Designing a minibinder against a DUF971 domain-containing protein

The target, a DUF971 domain-containing protein from a Chloroflexota bacterium: MSEERPRPVQIAVYRRSRVMRVGWSDEHESEHPWEHLRWNCPCAECQGEMGVPGRLRFTERLTEDQTSMVDAVEVGRYAVQPIWQDGHSTGIYSFDLLRRLCQCPECRSAAATGP

The starting binder, 94 residues long: LLRRTLPIMKADNGNEVEVMANIEVDKEGTYVSITFRDPKGVIIFIPFNDFDKDGNPKPVPLKDRFKSLRKAYRKAMKEVRKEVKEMREEVKRQ

Predicted complex (target, then binder):
Amino acid sequence: MSEERPRPVQIAVYRRSRVMRVGWSDEHESEHPWEHLRWNCPCAECQGEMGVPGRLRFTERLTEDQTSMVDAVEVGRYAVQPIWQDGHSTGIYSFDLLRRLCQCPECRSAAATGP
Amino acid sequence: LLRRTLPIMKADNGNEVEVMANIEVDKEGTYVSITFRDPKGVIIFIPFNDFDKDGNPKPVPLKDRFKSLRKAYRKAMKEVRKEVKEMREEVKRQ
Repeated sequence: MSEERPRPVQIAVYRRSRVMRVGWSDEHESEHPWEHLRWNCPCAECQGEMGVPGRLRFTERLTEDQTSMVDAVEVGRYAVQPIWQDGHSTGIYSFDLLRRLCQCPECRSAAATGP
Repeated sequence: LLRRTLPIMKADNGNEVEVMANIEVDKEGTYVSITFRDPKGVIIFIPFNDFDKDGNPKPVPLKDRFKSLRKAYRKAMKEVRKEVKEMREEVKRQ
């Protein structure tokens, strides 16, 4: 990884406001509501892989338990793994994925035009 | 390829915030993170990305809203520096 790729310098999981905030090495700060993270859970069950649709494609609403993060742990040097109230913990959110999921106007504009 | 989880302290701020360091050292480099866990408040991970020539993580300032954790953070950095030195010497012997 080069120094040009933003890397997290601080990751904070706020239980009261139900968000994850990430401070990045390029001084950007992203906010990730827990419900948004759950809708974008990268695991095979949720999103599908190899042409098989994931379970979230058929989900209309997430429950409170599905969007309540009870813990989070680091995975390797590249990711964080939320632990959800419903027992789901299979989503490994790489730091690159977290950056792509940022919904601020600057990041939305960048995602629409690609790199 | 050494991994250590280093318990640093519990902060006495009424919430018993747990402070831990995770250190990985291999022949290619060093990885360090410091974690603060408040069971009722916030969980904070500080994954360090910059290291000096001795392999110690370069400090990253805590945001002002976490200023009550600065003493624990300084202690964690001090303990991490000691452990990184020992782990890097051990990896060199392999």

The site spans target strand residues Val9 to Tyr14 and Asp71 to Glu74, with Arg7, Arg15 and Arg77 in neighboring loops. The binder's fourth strand pairs with the backbone of target Ile11 and Val13, while its second and third strands and its loops add side-chain contacts. All structures, and all verdicts on whether binding rises, falls or holds, come from computation rather than measurement. Each step mutates the parent sequence, meaning the best design so far, and is compared with it.

1. What does N22H do in the binder's second strand? Prediction: It is expected to enhance affinity, and it enters the parent sequence. Asn22 only grazes target Glu74, and His22 has no steady partner, so the contacts do not explain the gain.

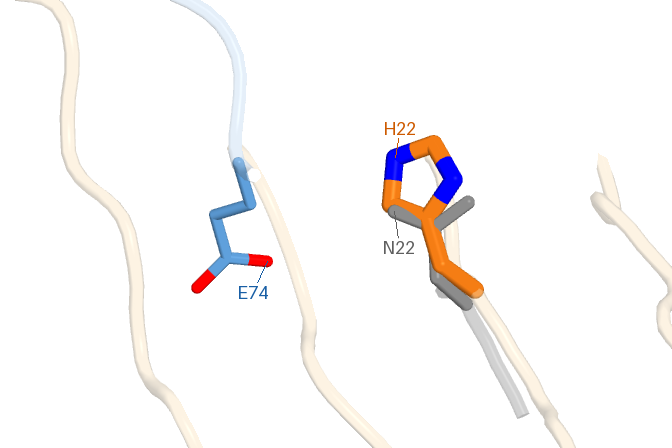
N22H near target Glu74, with the old side chain in gray, the new one in orange and target residues in blue. Throughout, dashed lines are the polar contacts of just the one model drawn; the text goes by what most predictions agree on, which may be fewer bonds.

2. How does Y31F, in the third strand, fare? Prediction: Binding is expected to hold level, so the parent keeps Tyr31. Both rings rest against target Arg77, suggesting that the hydroxyl adds little.

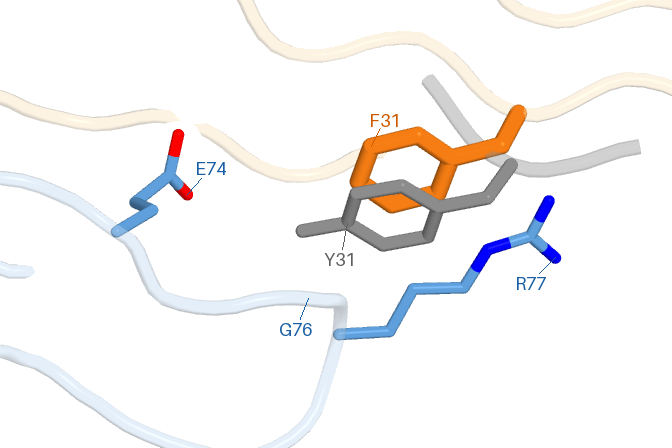
Y31F beside target Glu74, Gly76 and Arg77.

3. What follows from F45Y in the fourth strand? Prediction: It is predicted to diminish binding sharply and is dropped. Phe45 pairs with the backbone of target Ile11 and nestles against Ile11, Ala72, Val73 and Glu74. The tyrosine variant cannot be placed reliably, perhaps because this largely nonpolar patch accommodates a hydroxyl poorly.

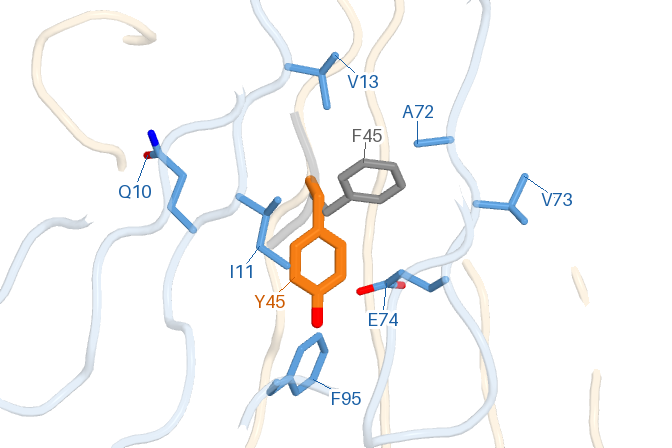
F45Y overlaid on the parent's pose, among target Ile11, Ala72, Val73 and Glu74.

4. What happens with S33P and V42S, in the third and fourth strands? Prediction: The pair is expected to reduce affinity and is set aside. Pro33 touches target Glu74 but lacks serine's hydrogen bond to it, and Ser42 gives up valine's packing on target Ala12 and Tyr14. Nearby backbone bonds to target Arg15 also disappear. Either mutation could be responsible.

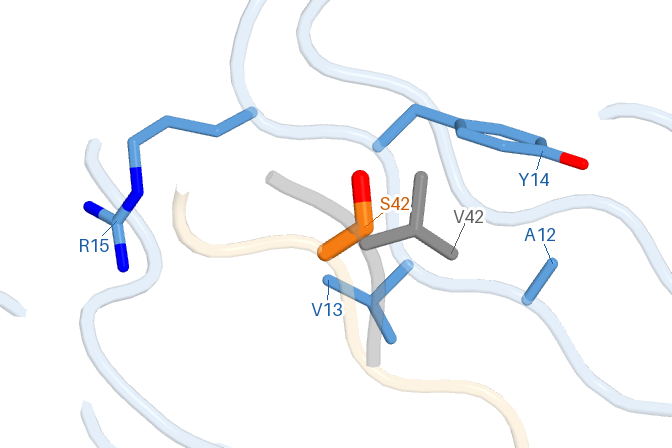
V42S beside target Ala12, Val13, Tyr14 and Arg15.

5. How do E24R and D26Q act in the second strand? Prediction: Together they are predicted to diminish binding, so neither is kept. Glu24 forms a salt bridge with target Arg77, whereas Arg24 sets a like charge beside it, which Gln26 only brushes. Repulsion is a plausible cause, though the mutations are not tested separately.

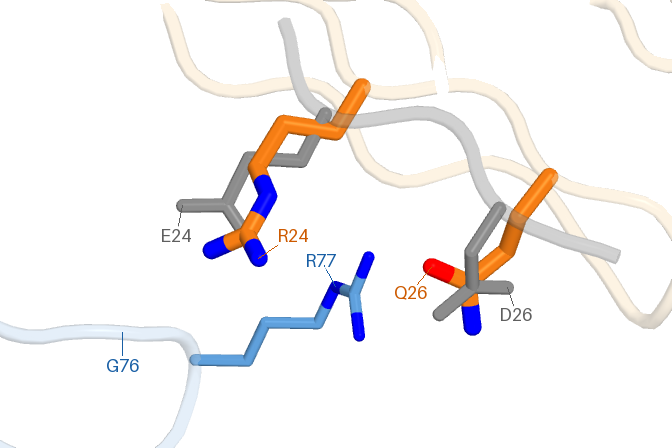
E24R and D26Q near target Gly76 and Arg77.

6. What comes of L1H at the N-terminus with V42D in the fourth strand? Prediction: The pair is predicted to boost binding, and both join the parent sequence. Asp42 loses valine's contact with target Ala12 but stays against Tyr14 and adds a hydrogen bond to the Arg15 backbone, while other binder bonds to Arg15 lapse. Position 1 makes no steady contact either way, so Asp42 is the likelier, though unproven, contributor.

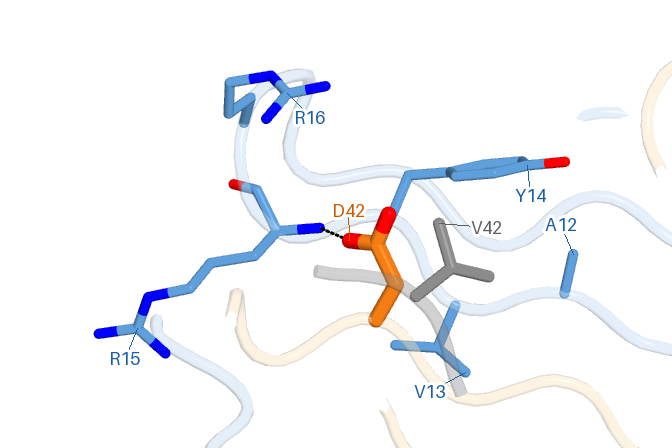
V42D beside target Ala12, Tyr14, Arg15 and Arg16.

7. What does I43P do in the fourth strand? Prediction: It is expected to reduce affinity greatly, and Ile43 stays. Isoleucine pairs with the backbone of target Val13 and leans on Asp71 and Ala72. Proline has no amide hydrogen to donate and probably disrupts this pairing; no dependable binding mode emerges.

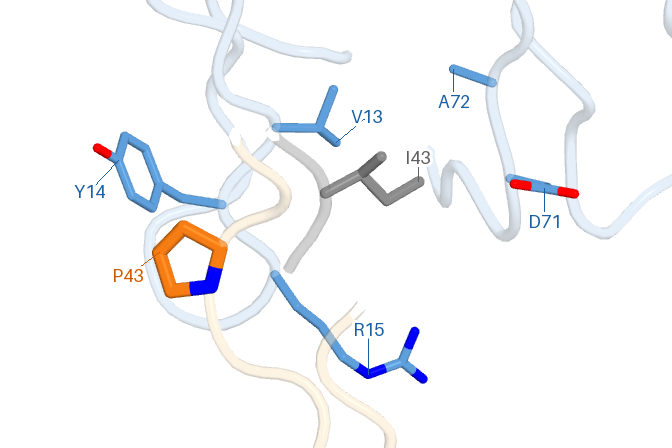
I43P overlaid on the parent's pose, near target Val13, Asp71 and Ala72.

8. How does F66E, in a binder loop, fare? Prediction: A boost in binding is predicted, and Glu66 is carried forward. Phe66 lies against target Gln10 and Ala12, whereas Glu66 hydrogen-bonds to Gln10 and Tyr14 and packs against the latter. These two donors appear to suit a carboxylate better than a nonpolar ring.

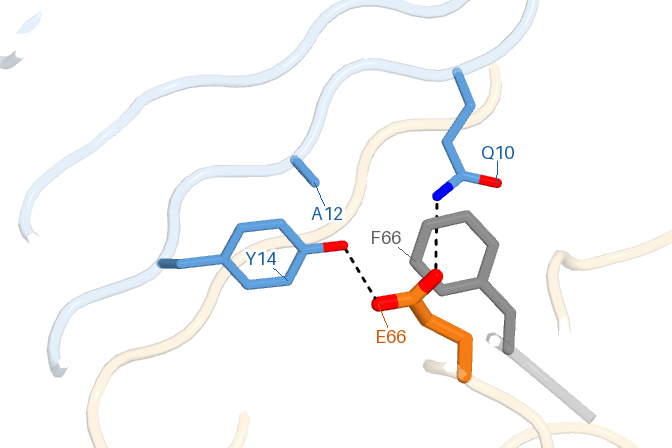
F66E with target Gln10, Ala12 and Tyr14.

9. What about R37D and D42W, in the third and fourth strands? Prediction: They are expected to reduce affinity, so the parent stands. Arg37 bridges to target Asp71 and bonds to the Ala72 backbone; Asp37 gains a bridge to target Arg15 but faces a like charge in Asp71. Trp42 still touches target Tyr14 but loses the bond to the Arg15 backbone. Either change may contribute.

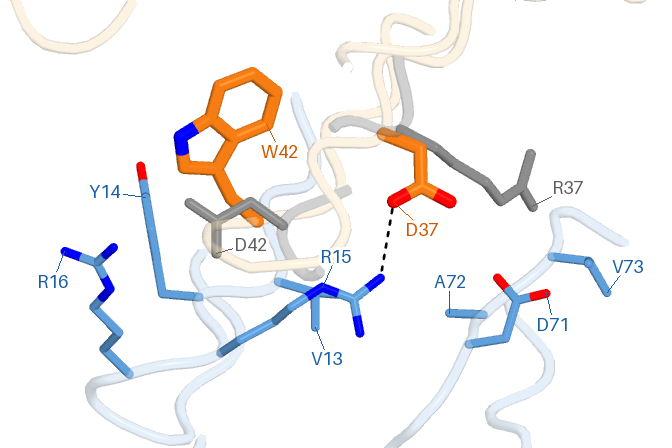
R37D and D42W near target Tyr14, Arg15, Asp71 and Ala72.

10. What is the effect of H22K in the second strand? Prediction: Expected affinity is about the same, and His22 remains. Unlike histidine, Lys22 hydrogen-bonds to the backbone of target Gly76. Binder Lys63 meanwhile loses its salt bridge to target Glu29, possibly offsetting the gain.

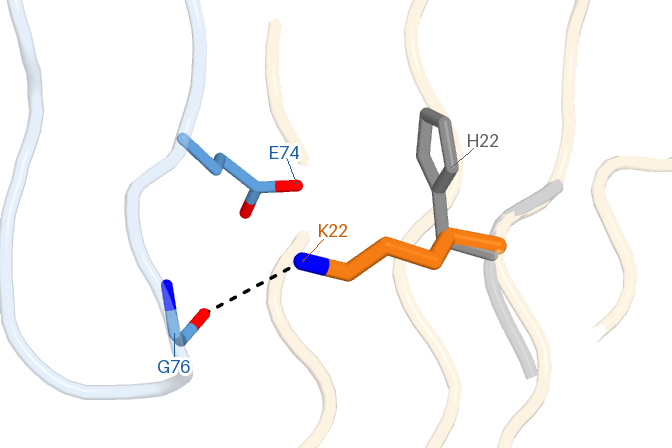
H22K near target Glu74 and Gly76.

11. How does the loop mutation E66D compare? Prediction: It is predicted to preserve binding, and the parent retains Glu66. Aspartate no longer packs against target Tyr14 but keeps the hydrogen bonds to Gln10 and Tyr14, suggesting that these matter more than side-chain length.

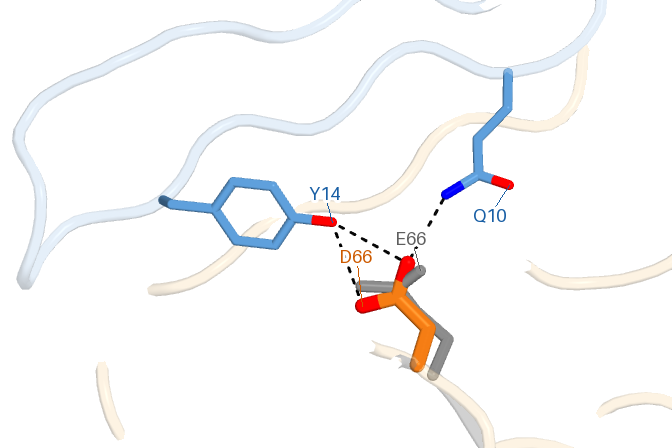
E66D with target Gln10 and Tyr14.

12. What does L62K do at a nearby loop position? Prediction: Diminished binding is predicted, so Leu62 stays. Leucine scarcely reaches target Gln10, and lysine finds no steady partner. Binder Ile43, Phe45 and Ile46 each lose some packing, so the effect may be indirect.

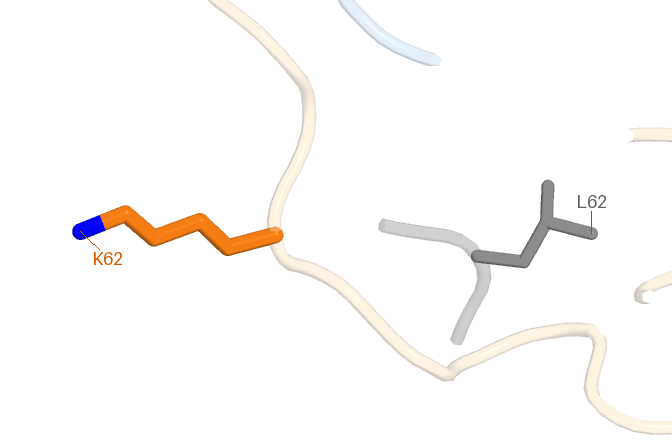
L62K, with the parent binder overlaid on the variant's pose.

13. What results from F45V in the fourth strand with E66I in the loop? Prediction: They are expected to reduce affinity steeply and are discarded. Val45 keeps the backbone bond to target Ile11 but none of the ring's packing. Ile66 cannot reproduce the hydrogen bonds to target Gln10 and Tyr14. Both losses plausibly count, in unknown shares.

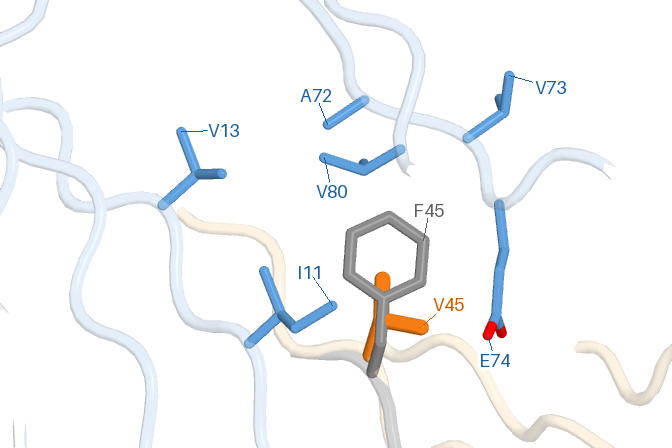
F45V among target Ile11, Ala72, Val73, Glu74 and Val80.

14. How do I43Y and F45H behave in the fourth strand? Prediction: The pair is predicted to diminish binding severely and is not kept. Backbone pairing survives, and Tyr43 and His45 add hydrogen bonds to target Ala72 and Glu74, respectively. However, packing on target Asp71, Val73 and Val80 disappears, and binder Ser33 and Arg37 lose hydrogen bonds. The new polar contacts seem a poor exchange.

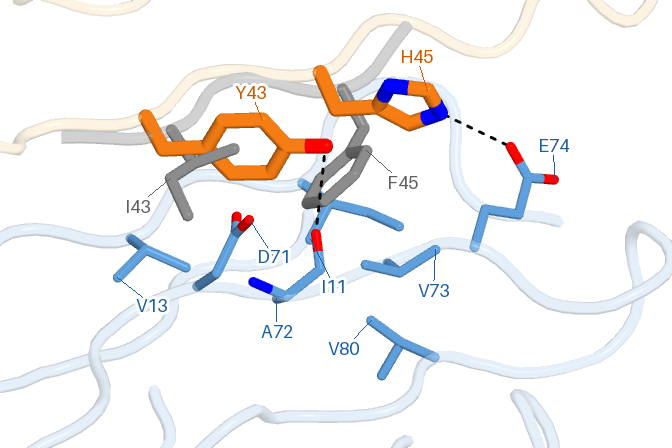
I43Y and F45H near target Ile11, Val13, Ala72 and Glu74.

15. What follows from the loop mutations N49K and R65Q? Prediction: Reduced affinity is expected, leaving the parent unchanged. Lys49 still lies along target Arg7 but lacks asparagine's bond to the Pro8 backbone. Gln65 hardly meets target Tyr14, on which Arg65 rests. The two effects cannot be separated here.

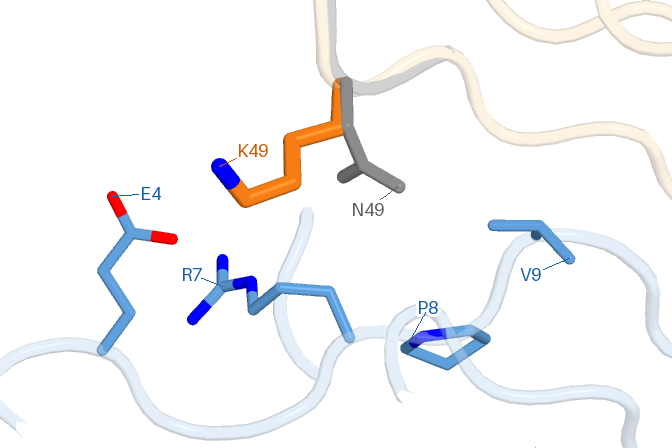
N49K near target Glu4, Arg7, Pro8 and Val9.

16. What does the loop mutation R65I do alone? Prediction: It is predicted to diminish binding greatly, so Arg65 stays. Ile65 loses touch with target Tyr14, the binder shifts, and its Ile43 and Asn49 lose packing. Arginine's long reach to the ring may help hold the binder in position.

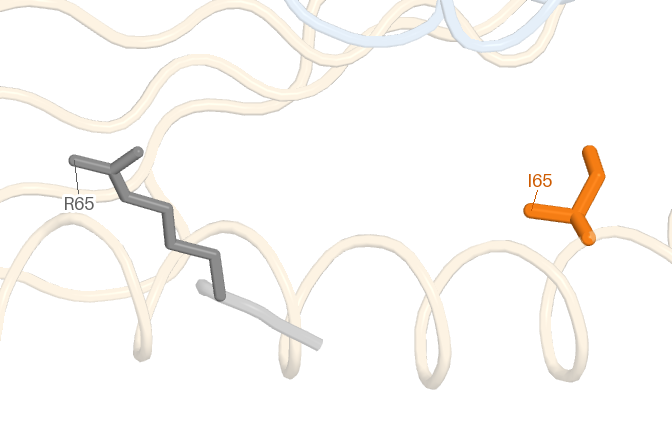
R65I, with the parent binder overlaid on the variant's pose.

17. How does Y31Q fare in the third strand? Prediction: Little change in affinity is expected, and Tyr31 remains. Glutamine also rests against target Arg77, so a ring seems unnecessary. Binder Glu24 loses its salt bridge to Arg77 without evident cost.

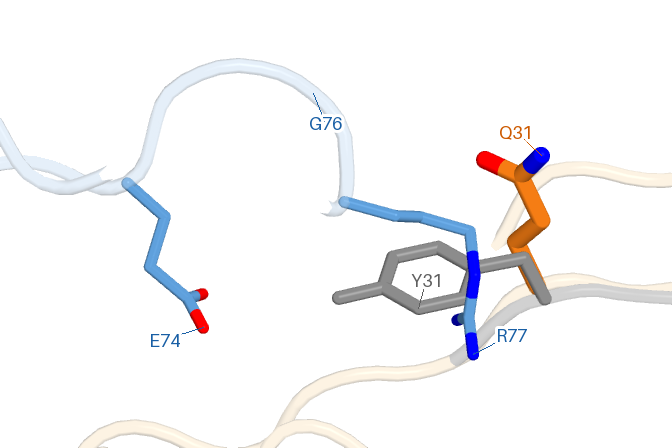
Y31Q beside target Glu74, Gly76 and Arg77.

18. What does I43P do now that the parent carries Glu66? Prediction: Again it is expected to reduce affinity sharply and is rejected. Ile43 bonds to target Val13 and packs against Val13, Asp71 and Ala72, whereas the proline variant has no trustworthy placement. Broken strand pairing remains the likely reason.

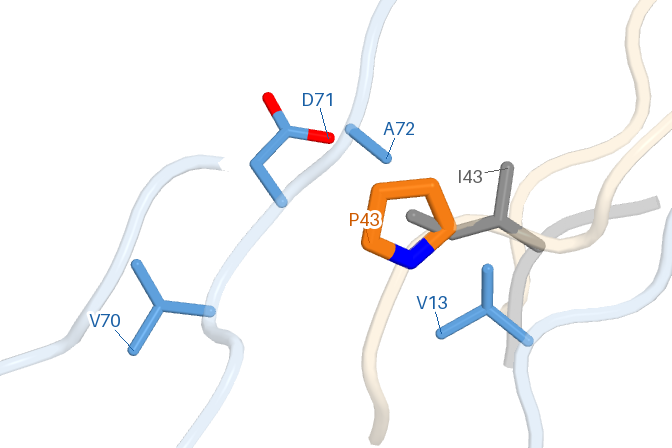
I43P overlaid on the parent's pose, near target Val13, Val70, Asp71 and Ala72.

19. What comes of K40M, in the loop before the fourth strand? Prediction: Binding is predicted to stay about level, and Lys40 is retained. Lysine only skims target Arg15. Met40 bonds to it through the binder's backbone, suggesting that this side chain matters little.

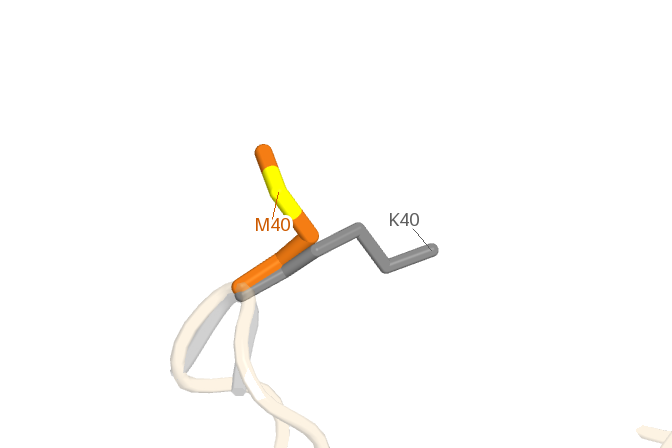
K40M in its binder loop.

The best design overall carries L1H, N22H, V42D and F66E: HLRRTLPIMKADNGNEVEVMAHIEVDKEGTYVSITFRDPKGDIIFIPFNDFDKDGNPKPVPLKDREKSLRKAYRKAMKEVRKEVKEMREEVKRQ

It is predicted to bind far better than the starting binder, and its interface is modelled with confidence.

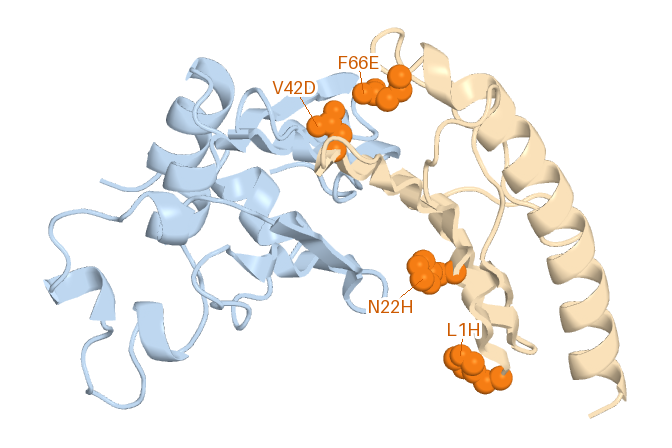
The final complex, with the target pale blue, the binder pale orange and side chains that differ from the start as orange spheres.

The predictions favor a binder strand that pairs with target Ile11 and Val13 and carries nonpolar Ile43 and Phe45. Around target Gln10, Tyr14 and Arg15, they favor binder Arg65, glutamate or aspartate at 66 and probably Asp42, with Leu62 retained nearby. Binder Ser33, Arg37 and Asn49 offer polar contacts that seem worth keeping, although each is changed only in a pair. Histidine or lysine suits position 22, while 31 and 40 tolerate the substitutions tried.

The predictions disfavor proline in the pairing strand, a smaller or more polar side chain at 45, and a shorter one at 65. More tentatively, they argue against placing like charges beside target Asp71 or Arg77.